The target is a DUF1801 domain-containing protein from Nocardioides, or possibly one domain of it: MARKFADVESYLASFPDDVRAVLEAVRRAVLRAVPDAEETIAYDMPTYRLDGTALVHFAGWTTFVSLYPMPVFEGALETELAAYRATRGTGRFPLDRPIPYDLIEQVVRAMAAARS

The starting binder is a nanobody, numbered sequentially along its chain: QVQLQESGGGLVQPGGSLRLSCAASGFLDDSFILRWYRQAPGEEREFVAFIIPFIDVTNYADSVKGRFTISRDNGKNTLYLQMNSLKPEDTAVYFCVATSLDNDDSWGQGTQVTVSS

Structure prediction before any mutation:
Amino acid sequence: MARKFADVESYLASFPDDVRAVLEAVRRAVLRAVPDAEETIAYDMPTYRLDGTALVHFAGWTTFVSLYPMPVFEGALETELAAYRATRGTGRFPLDRPIPYDLIEQVVRAMAAARS
Amino acid sequence: QVQLQESGGGLVQPGGSLRLSCAASGFLDDSFILRWYRQAPGEEREFVAFIIPFIDVTNYADSVKGRFTISRDNGKNTLYLQMNSLKPEDTAVYFCVATSLDNDDSWGQGTQVTVSS
Repeated sequence: MARKFADVESYLASFPDDVRAVLEAVRRAVLRAVPDAEETIAYDMPTYRLDGTALVHFAGWTTFVSLYPMPVFEGALETELAAYRATRGTGRFPLDRPIPYDLIEQVVRAMAAARS
Repeated sequence: QVQLQESGGGLVQPGGSLRLSCAASGFLDDSFILRWYRQAPGEEREFVAFIIPFIDVTNYADSVKGRFTISRDNGKNTLYLQMNSLKPEDTAVYFCVATSLDNDDSWGQGTQVTVSS
């Protein structure tokens, strides 16, 4: 990113309408999972903190949305996540197909539950 | 906190090449965002390039695209900027920056690049 953003709203506003709508839906999915998280910008990305510690970041790129970190899970959740797994514990969700918002919500909720 | 030190600056003629290095103390894993910035006298600091290893993304300012290449030494704590086809407007102090997952920036001291005939 060439520009620092003051908040998530200004970050989202920097995208074309179709990508912005996707990122707004990702934002809503994250907030459904962690409604009490502090929403901020870190890494020049939308960032969600619980108890002062970053839980997850997401960002829009030319051809995909990233979710970082996306830890390894077990069972059916991990089976579904395998198609989206990129290097170094990153989730990569291509923009040329439907974004799995419910899956993203499940991942973030599972990450938050493991925090205790 | 990681400490960064740039090197490889100097005086070069237009059309020439330089390779800048940015050495980190300790370990820079793939969770850092790594950037180059530059600042010409009397100007604001200008973005040059970034590399984000954990999502496999690189990006460049339009003014350097196709001429500059950002990279990392494989398994090492060194960031590079290969600068080709240098122009007088590339004259600046170049800074490397590492941003941690917790949004902590570590800045190098800068290295001077001067492109002059």

Every structure and binding effect described here is predicted by computation, not measured.

What happens when the starting nanobody receives Phe32Ala in CDR1 and Ile55Ala in CDR2? The predicted effect is negative. The binder's Phe32 only grazes target Tyr43, but Ile55 rests against target Trp61, Ser66 and Thr90. Trimming both may remove useful nonpolar surface, though the candidate has no reliable pose to confirm this. The starting design remains the parent.

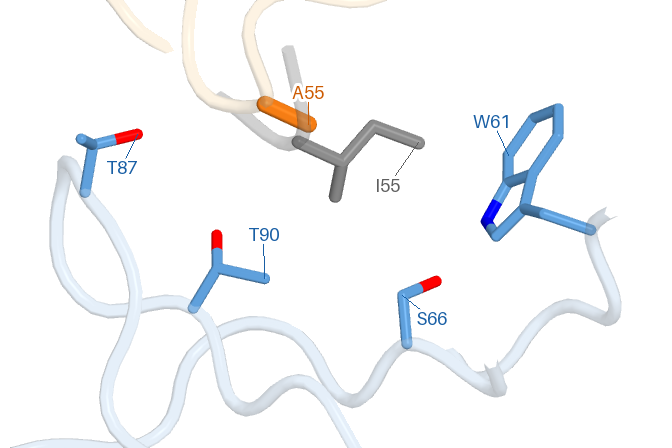
Ile55Ala overlaid on the parent's pose near target Trp61, Ser66, Thr87 and Thr90, with the old side chain gray, the new one orange and target residues blue. In every panel, a dashed line is a polar contact in that particular model; the discussion ignores those that don't recur across predictions.

How does the parent respond to Asp30Gln in CDR1 with Phe50Arg and Val57Leu in CDR2? The set is computed to be unfavorable and is dropped. Neutral glutamine cannot keep Asp30's salt bridge to target Arg88. Phe50 and Val57 both lie against target Trp61, where a charge or extra bulk might fit poorly. With the binder's placement uncertain, none can be singled out.

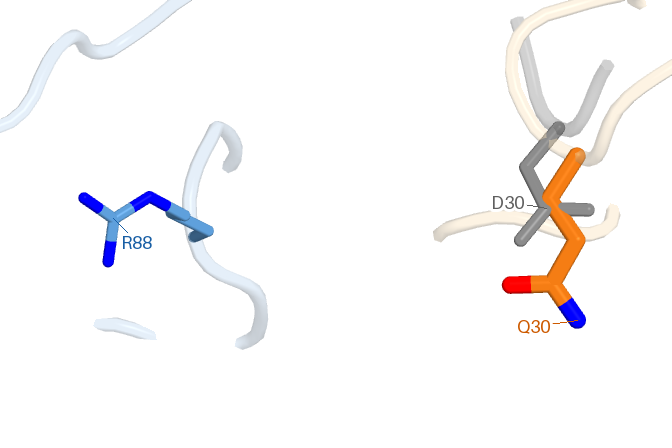
Asp30Gln beside target Arg88.

What about Ile33Arg in CDR1, Val57Ser and, in CDR3, Ser100Asp? Their predicted effect is negative, so the parent stays. Ile33 leans on target Tyr43, which Ser100 just brushes, while Val57 meets target Trp61 and Phe64. Adding charged and polar groups beside these rings could be costly, but no dependable pose emerges.

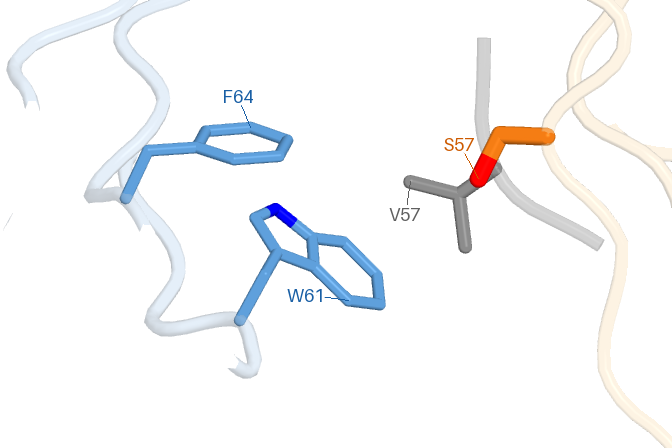
Val57Ser on the parent's pose, with target Trp61 and Phe64.

Suppose Ile33Ser is paired with Ile55Ala: what follows? The pair is computed to be unfavorable and is not kept. It shrinks the binder's contacts with target Tyr43 and Trp61 at once, plausibly leaving too little to hold this arrangement. The candidate cannot be placed with confidence.

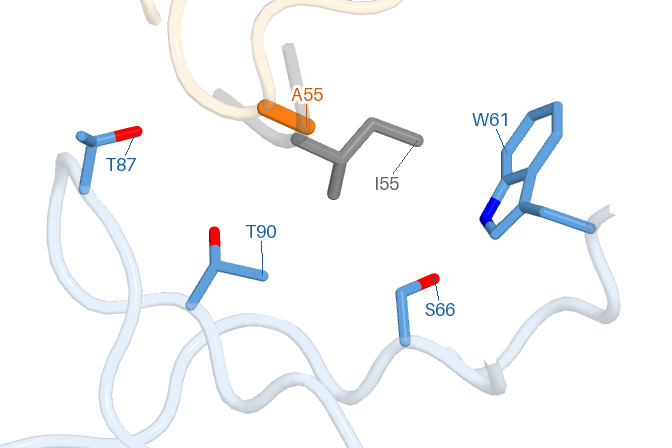
Ile55Ala superposed on the parent's pose among target Trp61, Ser66, Thr87 and Thr90.

How do Ile52Leu and Ile55Phe in CDR2 fare alongside Ser100Arg? The predicted effect is negative, and the parent is retained. Both isoleucines touch target Trp61. Their replacements remain hydrophobic but differ in shape, and arginine adds length and charge near target Tyr43. Without a trustworthy pose, the cause stays open.

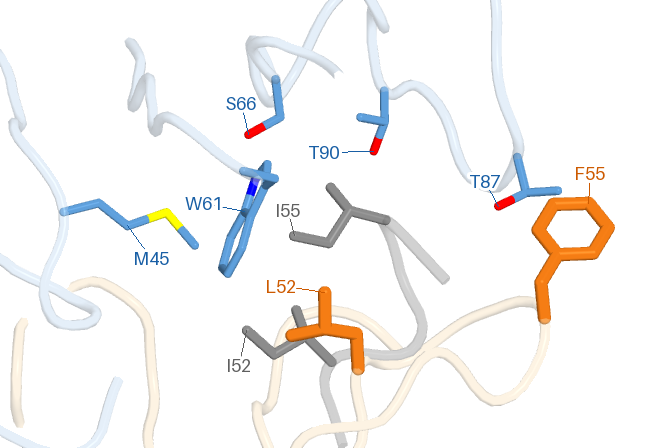
Ile55Phe and Ile52Leu on the parent's pose, with target Met45, Trp61, Ser66, Thr87 and Thr90.

What comes of Asp30Ser together with Thr99Ser and Ser100Gln in CDR3? This combination is computed to be unfavorable and is set aside. It removes the charge that pairs with target Arg88 and a methyl group from Thr99, which sits against target Tyr43. Either loss could matter, but the new contacts cannot be established.

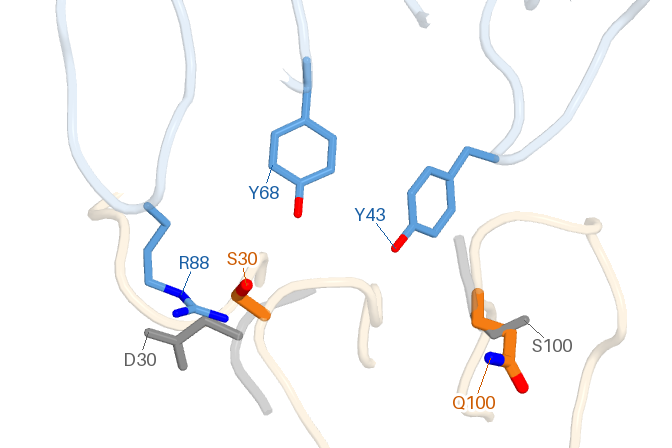
Asp30Ser and Ser100Gln overlaid on the parent's pose, with target Tyr43, Tyr68 and Arg88.

And if Phe32Ala and Ile55Ala are joined by Val57Asp? The predicted effect is strongly positive, and this candidate becomes the parent. The binder shifts its pose. Where Val57 met target Trp61 and Phe64, Asp57 forms a salt bridge with target Arg92, hydrogen bonds to Tyr68 and lies against Tyr68 and Thr90. The binder's Ala55 touches target Tyr68, and its backbone hydrogen bonds to Thr87 and Thr90. Ala32 makes no lasting contact.

Elsewhere, the binder's Ile52 moves from target Trp61 to Tyr68, its Arg35 bonds to the target's Tyr43 backbone, and its Thr58 backbone bonds to target Arg92. Asp30 loses target Arg88. Only Val57Asp separates this candidate from the first, so it makes the difference in this background, probably because its carboxylate finds both a positive partner and a hydrogen bond donor.

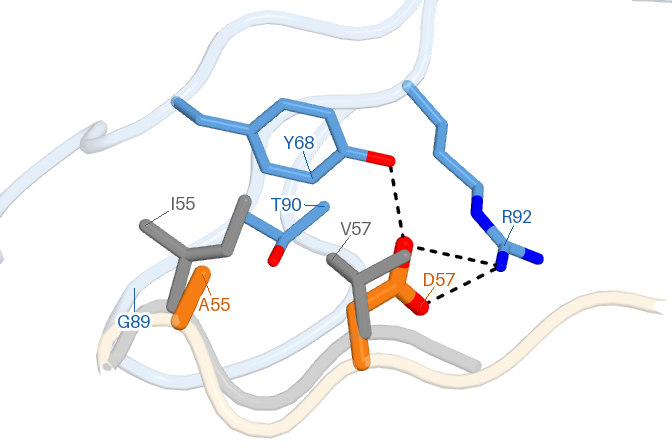
Ile55Ala and Val57Asp, with the old binder laid onto the new pose, near target Tyr68, Gly89, Thr90 and Arg92.

What do Phe54Asp and Ala55Gly in CDR2, plus Ser100Arg, do to this parent? They are computed to be highly unfavorable and are discarded. Aspartate replaces a ring that rests on target Tyr43, while glycine removes the methyl group by target Tyr68 and may loosen a backbone that makes hydrogen bonds. Arg100 could also contribute, and no reliable pose is available to decide.

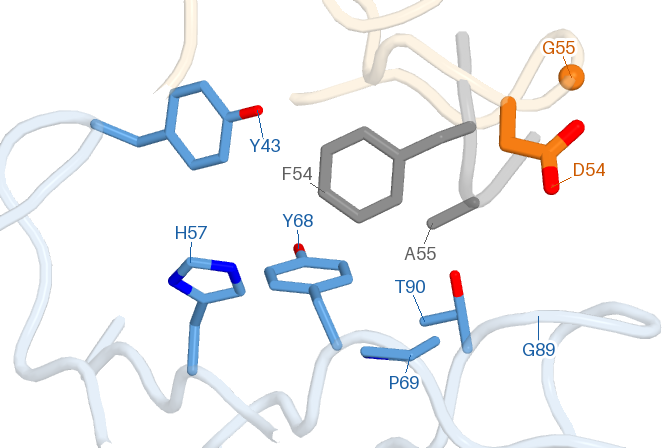
Phe54Asp and Ala55Gly on the parent's pose, with target Tyr43, His57, Tyr68, Pro69, Gly89 and Thr90.

What does Ile33Ser do on its own? Its predicted effect is positive, giving a new parent. Serine keeps isoleucine's contact with target Tyr43 and adds a hydrogen bond to that residue's backbone. The binder's Phe50 now reaches target Met45 and Tyr68, and Ile52 reaches Tyr43, suggesting that a smaller residue lets the surfaces close up. Arg35 loses its salt bridge to target Asp44, but the binder's Asp105 also ceases to sit near that like charge. The same change belonged to an unfavorable pair earlier, so context appears to matter.

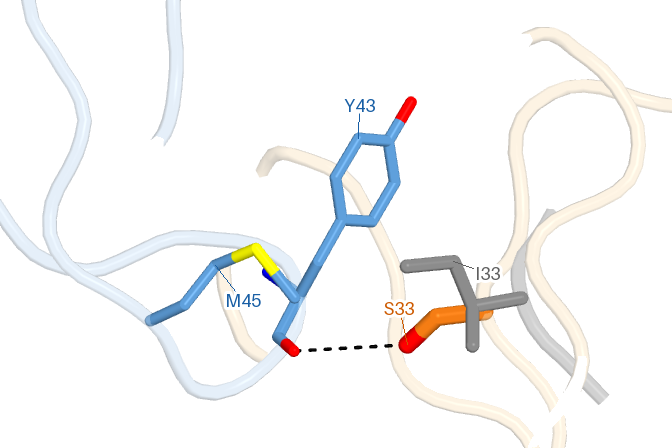
Ile33Ser beside target Tyr43 and Met45.

Where do Asp57Leu and, in CDR3, Leu101Val lead? The predicted effect is strongly negative, leaving the parent in place. Leucine can make neither Asp57's salt bridge to target Arg92 nor its hydrogen bond to Tyr68. Leu101 lies on target Tyr43 and bonds through its backbone to Arg49, which shorter, branched valine might disturb. The pose is too uncertain to divide the blame.

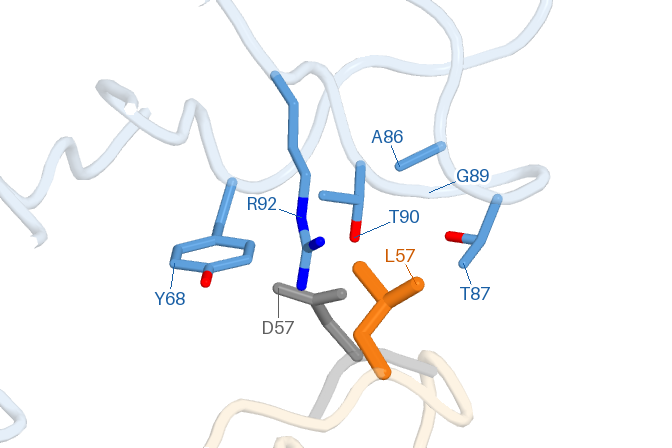
Asp57Leu on the parent's pose, surrounded by target Tyr68, Ala86, Thr87, Gly89, Thr90 and Arg92.

What is the effect of Ser33Ile with Arg35Asn, both in CDR1? It is computed to be very unfavorable, and neither is kept. Ile33 still touches target Tyr43, but both positions lose their hydrogen bonds to its backbone, and Asn35, apparently too short, has no stable partner. The binder's Phe50 leaves target Met45 and Ile52 leaves Tyr43. New contacts from Phe54 to target His57 and from Asp57 to target Thr87 evidently do not compensate.

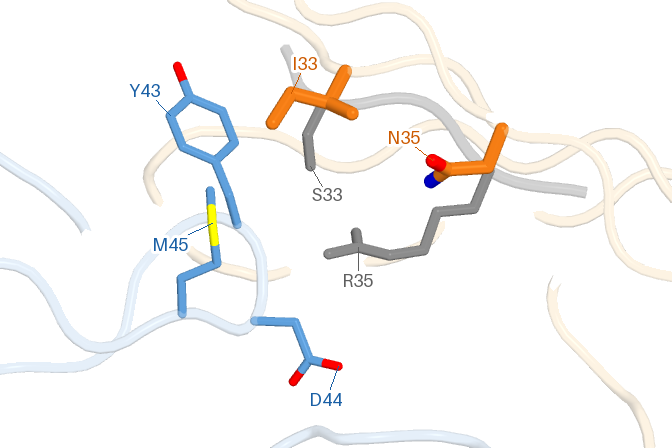
Ser33Ile and Arg35Asn with target Tyr43, Asp44 and Met45.

How does a candidate with Asn59Arg in CDR2 and Leu101Ile compare? The predicted effect is sharply negative, so the parent stands. Asn59 fits against target Trp61 and Phe64, where a long cation may be awkward. Isoleucine branches closer to the backbone than Leu101 and could upset the contacts with target Tyr43 and Arg49. Both ideas are tentative, since no convincing pose is found.

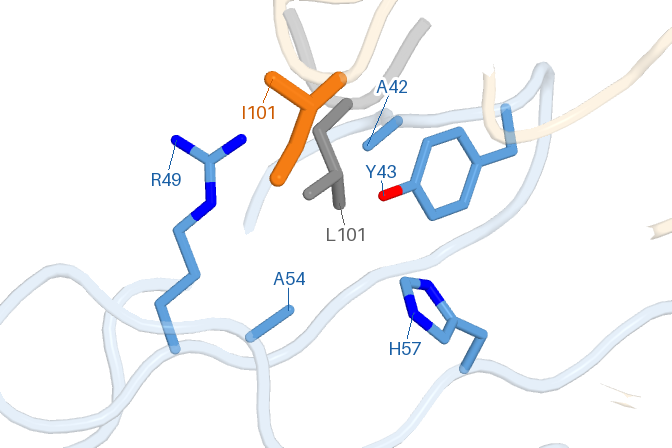
Leu101Ile near target Ala42, Tyr43, Arg49, Ala54 and His57.

What results from Asp29Leu alone, in CDR1? The change is computed to be strongly unfavorable and is not adopted. Neither side chain contacts the target consistently, yet the pose shifts. The binder's Arg35 trades the target's Tyr43 backbone for a salt bridge with Asp44. Its Phe47 loses target Trp61 and Phe50 loses Met45, while Ile52 gains Trp61 and Pro53 gains Tyr43. The contacts do not explain why position 29 causes this.

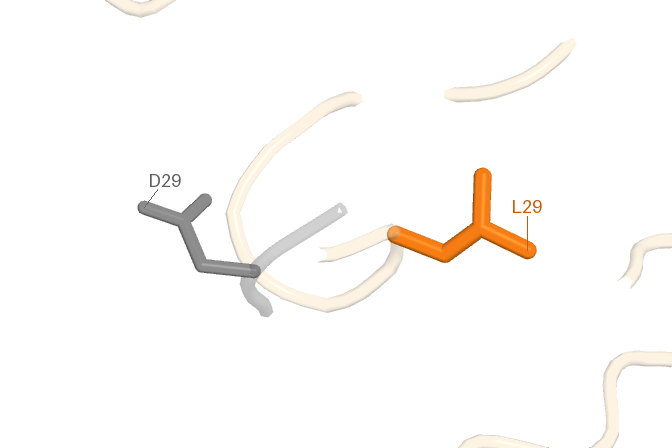
Asp29Leu with the old binder laid onto the new pose, and no target residue near enough to draw.

What does Ser100Asn do by itself? The predicted effect is essentially neutral, and the parent keeps serine. Both residues form a backbone-to-backbone hydrogen bond with target Tyr43, which likely explains the tolerance. An added contact between the binder's Arg35 and target Asp44 brings no clear benefit.

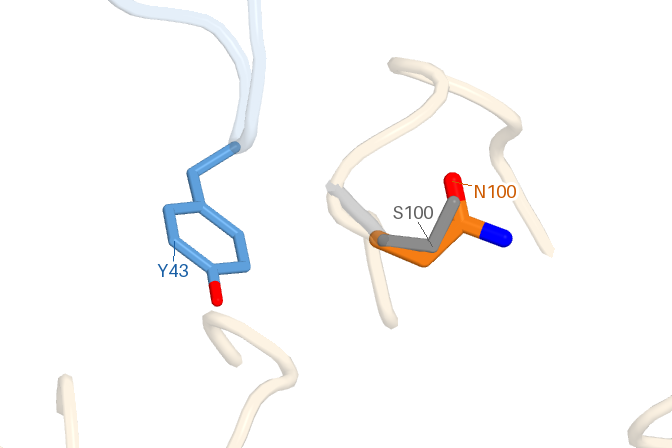
Ser100Asn beside target Tyr43.

How about Ser33Lys combined with Ser100Val? This pair is computed to be highly unfavorable and is dropped. Both serines hydrogen bond to the target's Tyr43 backbone. Long lysine may crowd that site, and branched valine may strain the CDR3 backbone, but the candidate's pose cannot be trusted to show either.

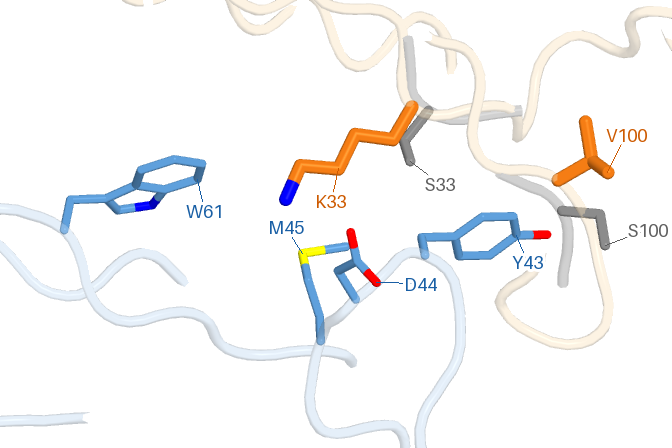
Ser33Lys and Ser100Val with target Tyr43, Asp44, Met45 and Trp61.

What happens when Asp29Leu is combined with Ser33Ala? The predicted effect is positive, and both changes are carried forward. Ala33 gives up serine's hydrogen bond but stays against target Tyr43, while Leu29 still has no regular contact. The binder's Phe54 gains target His57, and Asn103 bonds to the target's Phe5 backbone. Since Asp29Leu alone is strongly unfavorable, Ala33 makes the difference when leucine is present, although Ser33Ala alone is untested. Small size may matter more at position 33 than a hydroxyl group.

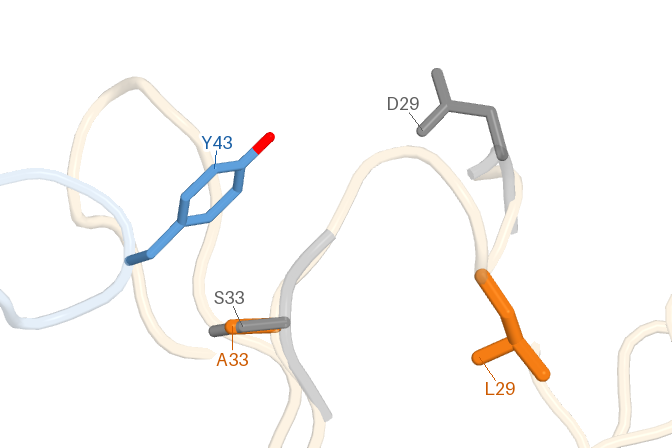
Ser33Ala and Asp29Leu, with target Tyr43.

The best design overall carries Asp29Leu, Phe32Ala, Ile33Ala, Ile55Ala and Val57Asp. It has a confidently modelled interface and is computed to be far more favorable than the start: QVQLQESGGGLVQPGGSLRLSCAASGFLLDSAALRWYRQAPGEEREFVAFIIPFADDTNYADSVKGRFTISRDNGKNTLYLQMNSLKPEDTAVYFCVATSLDNDDSWGQGTQVTVSS

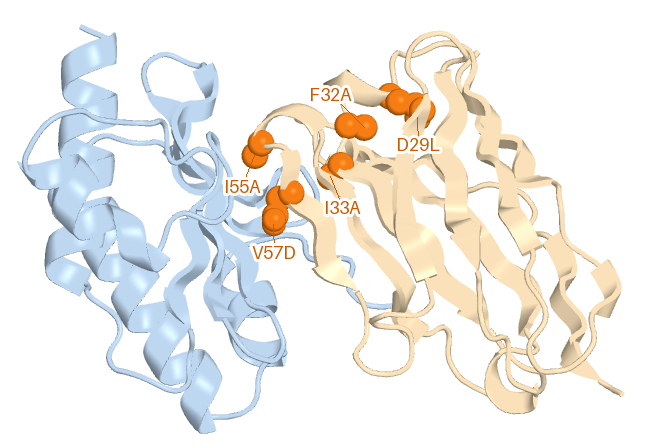
The whole final complex, with the target pale blue, the binder pale orange and side chains that differ from the start as orange spheres.

The predictions favor a binder that surrounds target Tyr43. That means a small residue at binder position 33, backbone hydrogen bonds from positions 31 and 100, Arg35 reaching the target's backbone, and packing from Ile52, Phe54, Thr99 and Leu101. At target Tyr68 and Arg92, they favor aspartate at binder position 57, the change with the clearest support, accompanied by alanine at 55. The binder's framework Phe47, along with Phe50 and Asn59, covers target Trp61, while its Asn103 and Asp105 hold the target's N-terminal segment, Asp105 through a salt bridge to Lys4.

The predictions discourage long cations at binder positions 33, 59 and 100, losing Phe54, Arg35 or Asp57, and replacing Leu101 with valine or isoleucine, though all these cautions come from combined changes. They also argue against Leu29 alongside Ser33, a reminder that even a residue away from the target can alter the modelled pose.